Substitutions in a minibinder against a MarR-type protein

The starting design was a 64-residue minibinder that laid two helices against an HTH marR-type domain-containing protein from Cellvibrionales. All structures and effects described here were computed rather than measured.

Target sequence: MNKPVAEESGSAQSLMGIPTAVDLLPYLMNRLTSKINRMWLLELRPHGLTIPRWQVLSILKVMDGCRIGELAEMAGSEQAVLSRVVDQMQRDGLIERRPAAEDSRATEVWITPSGDSLYQQLLPQAARHVDRLVRAFDDGEASQMAQSLEKMLDDIAGQ

Starting design: MEKEKRLKKLRKLFKKLSKKFKKRFKKDKKNGKNPKYPIFLKQLYRFFMQIFQLAYAYILSKDD

Helix 2 supplied most of the interface, running from the target's P26 and M29, past the loop at G76, to its Y119 through D131. Helix 1 rested against the target's V62, M63, E73, M74, L153 and A157.

The first variant combined D28A, at a helix 1 position with no lasting target contact, and L54F, where the helix 2 leucine touched the target's H129. The change seemed to help predicted binding, and both substitutions entered the running best. A28 stayed clear, while F54 reached the target's W40, A126 and V130 as well as H129. The larger ring plausibly filled this mostly nonpolar pocket better, although it was not tested alone.

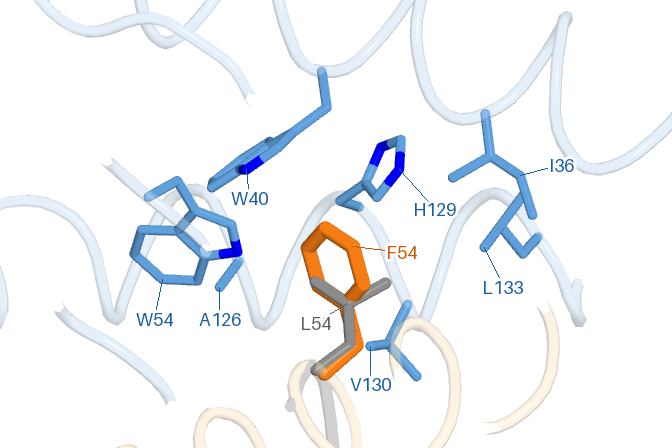
L54F near the target's W40, A126, H129 and V130, with the old side chain gray, the new one orange and target residues blue. Here and below, any dashes link polar atoms that lie close in one sampled model; the text follows the consensus of the predictions, so the two can differ.

R24K was paired with K36Y. On helix 1, R24 lay against the target's I156 and Q159 and hydrogen-bonded to the I156 backbone, while K36 had no regular partner. Predicted affinity was maintained, and neither substitution was kept. K24 only grazed Q159 and Y36 found no partner, suggesting that the arginine's contacts mattered little.

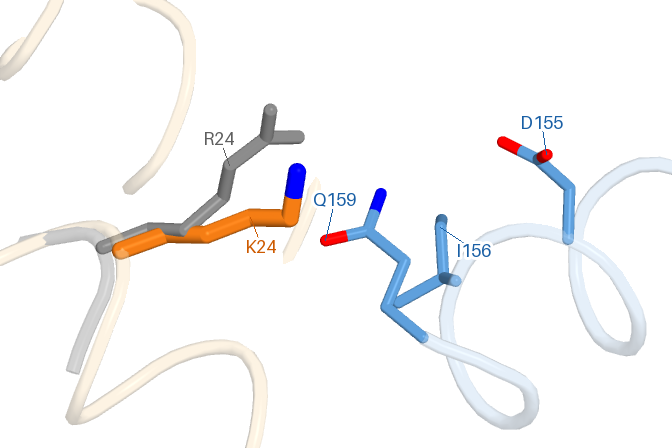
R24K beside the target's I156 and Q159.

R24K next came with I51L, changing the same arginine and a helix 2 isoleucine that did not consistently reach the target. This probably made no difference to modelled binding, so the running best stood. L51 stayed out of contact, and K24 touched the target's I156 without the hydrogen bond, which again looked dispensable.

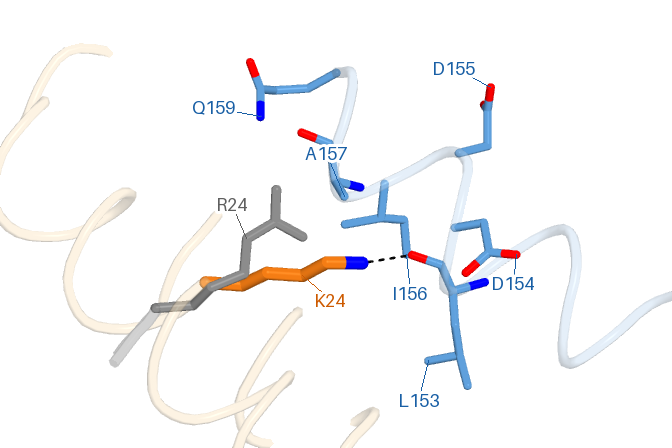
R24K near the target's I156, A157 and Q159.

R24L and Q53Y replaced that arginine and a helix 2 glutamine lying against the target's Q55 and S58. The variant was predicted to be on par with the running best and was not adopted. L24 lost touch with the target. Y53 met the target's S58 and I59 and bonded to its M74 backbone, while binder R46 lost a hydrogen bond to target G76. Gains and losses may have cancelled.

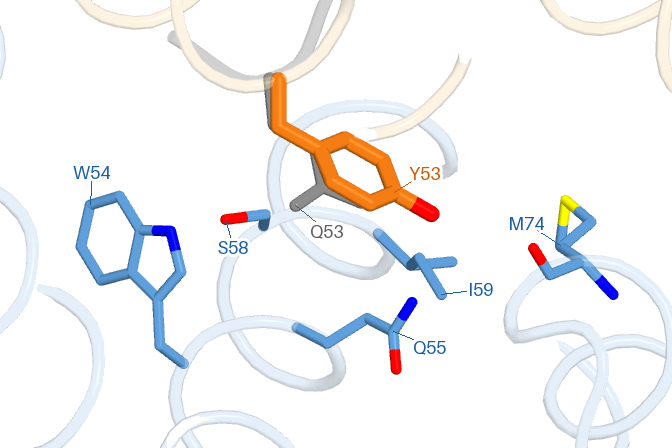
Q53Y among the target's Q55, S58, I59 and M74.

F47H and Q50Y altered the middle of helix 2, where F47 sat against the target's M29, L32 and L149, and Q50 hydrogen-bonded to its N37. The change appeared to hurt predicted binding greatly and was dropped. The binder could not be placed reliably, leaving its new contacts unknown. A polar histidine may have suited that greasy patch poorly, but the bulky tyrosine could also have contributed.

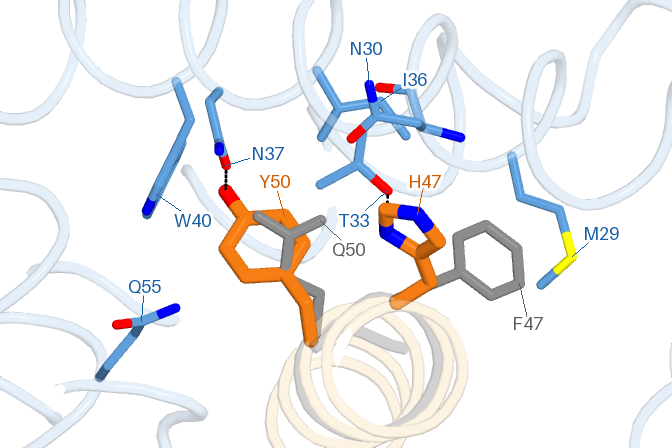
F47H and Q50Y near the target's M29, T33 and N37.

R46K and Y58Q changed an arginine bonded to the target's G76 backbone and a tyrosine that touched its A127 and V130 and bonded to D131. Predicted affinity decreased, and the pair was set aside. Q58 retained the tyrosine's partners, but K46 merely brushed the target's A75 and G76, and binder R11 lost its bond to target V62. Either the missing backbone bonds or the smaller surface of glutamine could have been responsible.

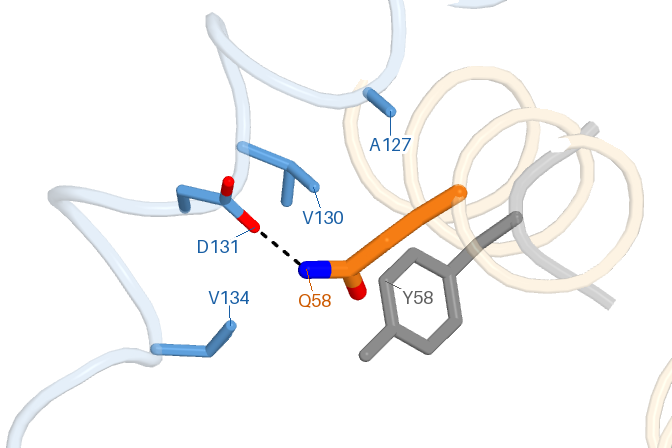
Y58Q beside the target's A127, V130 and D131.

R24Y and L60I replaced the arginine beside the target's I156 and a leucine near the end of helix 2 that touched the target's Y119 and L123. The pair probably impaired modelled binding and was not kept. Y24 skimmed target Q159, and I60 held only L123. Since other replacements of R24 had been tolerated, the likelier cause was the differently branched isoleucine missing Y119.

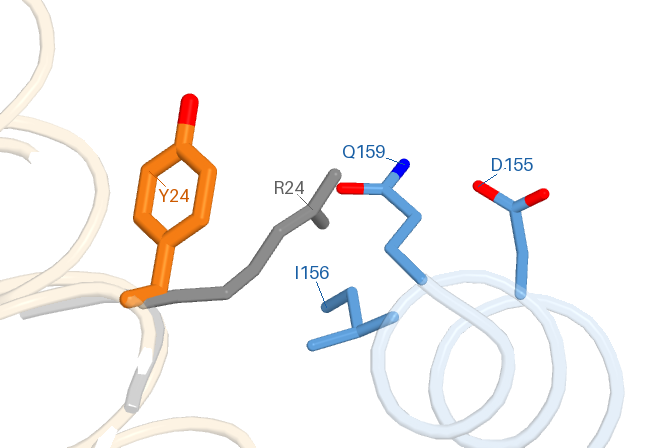
R24Y near the target's D155, I156 and Q159.

K20A and K22E removed helix 1 lysines, the former touching the target's A157 and the latter forming a salt bridge with its E73. Expected binding was about level with the running best, which stayed in place. A20 touched target I156, and E22 put a negative charge near E73. The salt bridge may have been unimportant, or new packing against the target's N30 and I36 may have compensated.

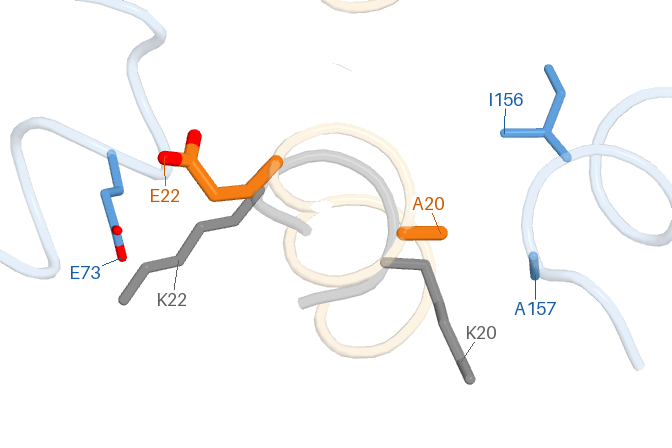
K20A and K22E with the target's E73, I156 and A157.

F47N and F54L replaced the phenylalanines at the target's M29 patch and W40 pocket, respectively. The change seemed to do severe harm to predicted binding and was discarded. No trustworthy arrangement of the complex emerged. Leucine at binder position 54 had been workable in the starting design, so suspicion again fell on a polar residue at 47, though the effects were not separated.

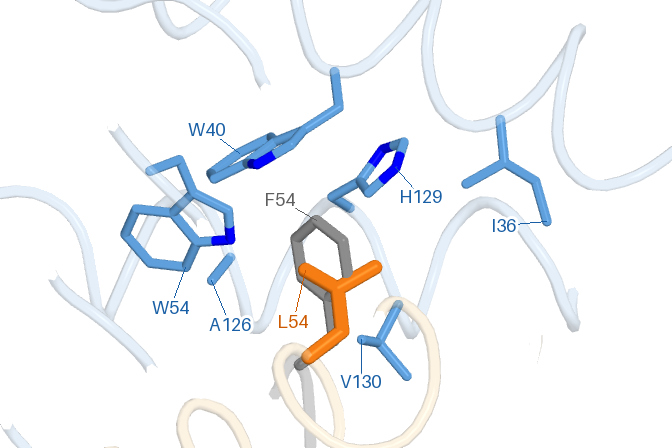
F54L among the target's W40, A126, H129 and V130.

F40M and Y56N changed rings at opposite ends of the helix 2 interface. F40 touched the target's P26, while Y56 lay against its K61 and V62 and bonded to the K61 backbone. Predicted affinity fell sharply, and the running best was retained. M40 hardly reached P26, and N56 hydrogen-bonded to the target's Y119 and S58 backbone. The new polar bonds apparently could not replace the lost aromatic packing.

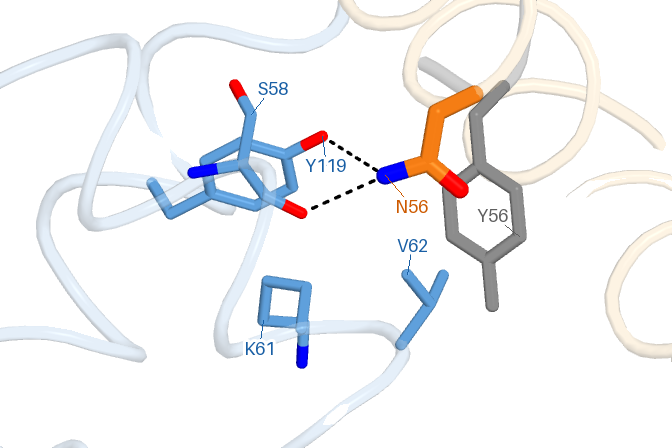
Y56N near the target's S58, K61, V62 and Y119.

F48I and Q53L replaced a phenylalanine against the target's L149, M152 and L153, and the glutamine against its Q55 and S58. Together they were predicted to improve binding greatly, and the variant became the running best. L53 kept the glutamine's partners and added target I59. I48 only grazed L153, and helix 1 let go of the target's I156 and Q159. Meanwhile, binder S18, M49 and R46 gained contacts with target M74, Q55 and the A75 backbone, respectively. A nonpolar residue at 53 and less bulk at 48 may together have let the binder settle toward this side of the site.

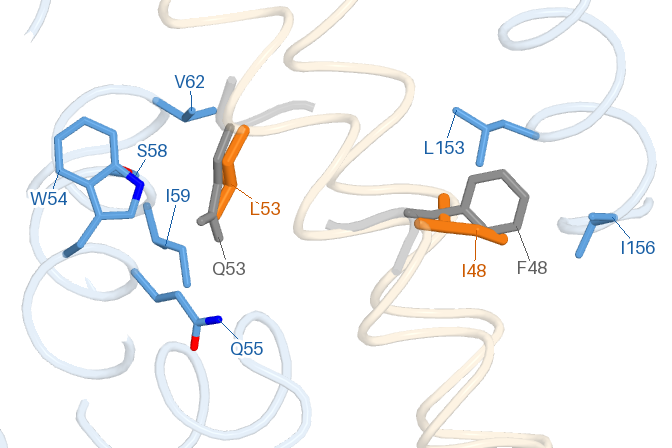
Q53L and F48I with the target's Q55, S58, I59 and L153.

On that background, L44M and R46F changed a leucine touching the target's M29 and the arginine bonded to its A75 and G76 backbone. The variant was expected to bind more loosely than the running best and was left behind. M44 added target I156, while F46 still lay against G76 but had no side-chain donor for hydrogen bonds, a likely reason for the decline.

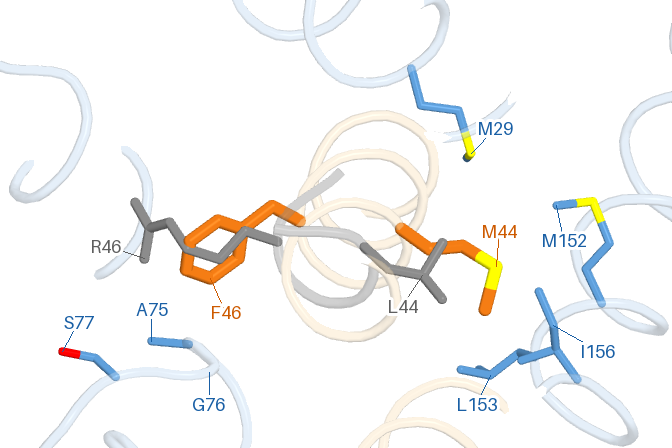
L44M and R46F near the target's M29, A75, G76 and I156.

Y45F and R46K altered that arginine and its neighbor, a tyrosine that touched the target's M74 and G76 and bonded to the M74 backbone. The change seemed to hurt predicted binding and was not carried forward. F45 retained only its packing against M74, and K46 bonded to G76 but not A75. Both probably loosened the hold on the target's backbone.

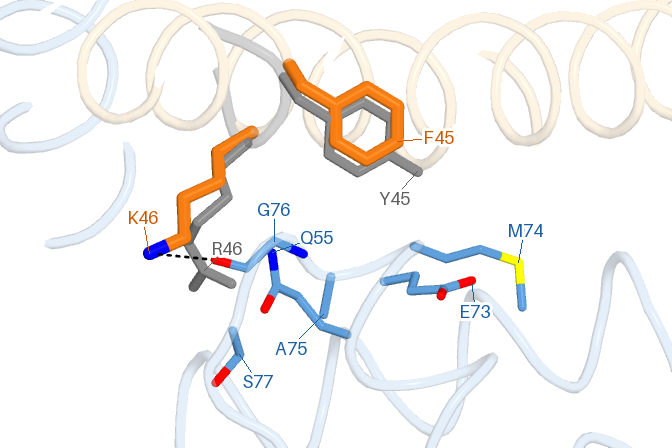
Y45F and R46K beside the target's M74, A75 and G76.

Y45F, at the same M74 contact, was also combined with K16R, at a helix 1 lysine without a stable partner. Predicted affinity decreased, so neither was retained. R16 scarcely reached target A157. F45 again lacked the bond to M74, and even the unchanged R46 lost its bond to target A75. The recurrence suggested that the tyrosine hydroxyl helped anchor this region.

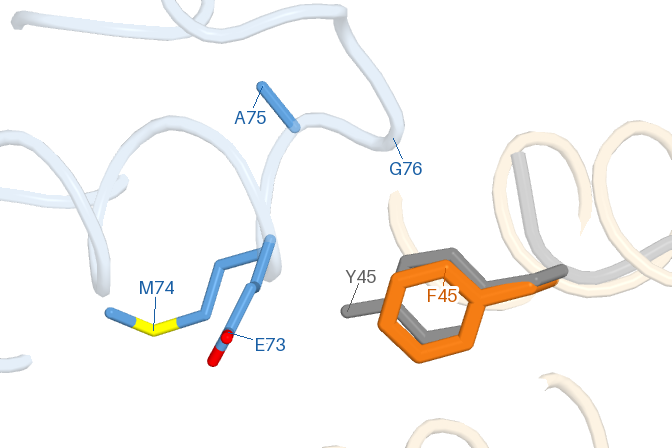
Y45F near the target's E73, M74, A75 and G76.

L17R and F54H replaced a helix 1 leucine that brushed the target's L153 and the ring in its W40 pocket. The pair probably impaired modelled binding severely and was dropped. R17 gained a salt bridge with target E150, but H54 kept only W40 and V130, losing A126 and H129. The smaller, more polar ring presumably filled the pocket poorly, though R17 may have carried its own cost.

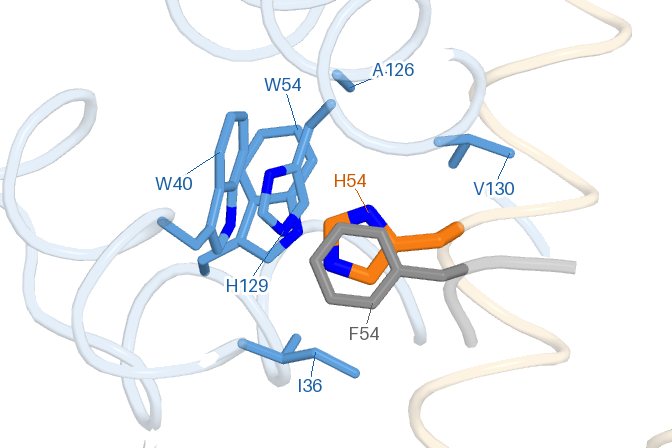
F54H among the target's W40, A126, H129 and V130.

K42L and Q50R changed helix 2 residues that formed a salt bridge with the target's E78 and a hydrogen bond with its N37, respectively. Binding was predicted to be looser than for the running best, which stood. L42 rested on target G76 and R50 on T33, apparently a poor exchange for the matched polar contacts.

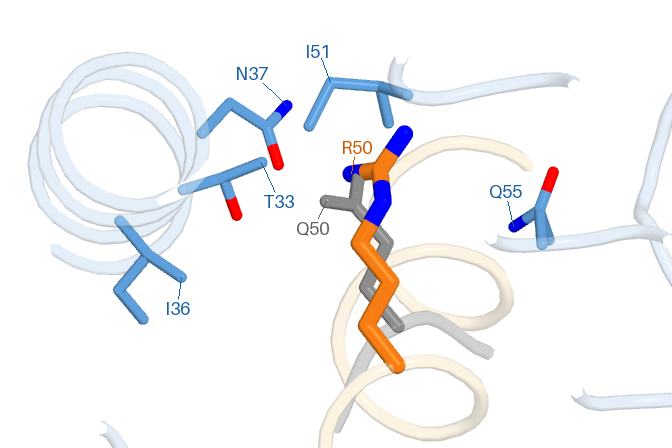
Q50R near the target's T33, I36 and N37.

The best design overall carried D28A, F48I, Q53L and L54F. It was predicted to bind far better than the start, with a confidently modelled interface.

Final design: MEKEKRLKKLRKLFKKLSKKFKKRFKKAKKNGKNPKYPIFLKQLYRFIMQIFLFAYAYILSKDD

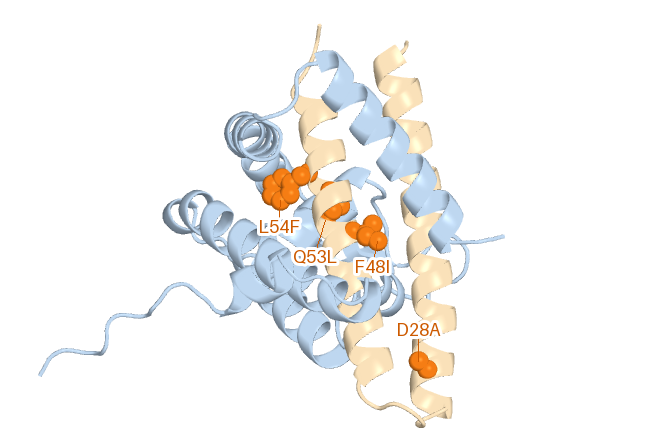
The final complex, with the target pale blue, the binder pale orange and side chains differing from the start as orange spheres.

The predictions favored a binder whose helix 2 offered a largely nonpolar face: phenylalanine at 54 for the target's W40 pocket, phenylalanine at 47 for its M29 and L32, and leucine at 60 for its Y119 and L123. Leucine at 53, reaching target I59, did well together with isoleucine at 48, and the aromatic rings at binder positions 40, 56 and 58 appeared worth keeping. The favored polar contacts were binder Y45 and R46 with the target's M74 to G76 backbone, Q50 with its N37, and K42 with its E78. Binder positions 20, 22 and 24 looked tolerant. Because substitutions came in pairs, these assignments were inferences, but the predictions argued against putting smaller or more polar residues at 47, 54 or 56, or removing the hydrogen-bonding groups at 45 and 46.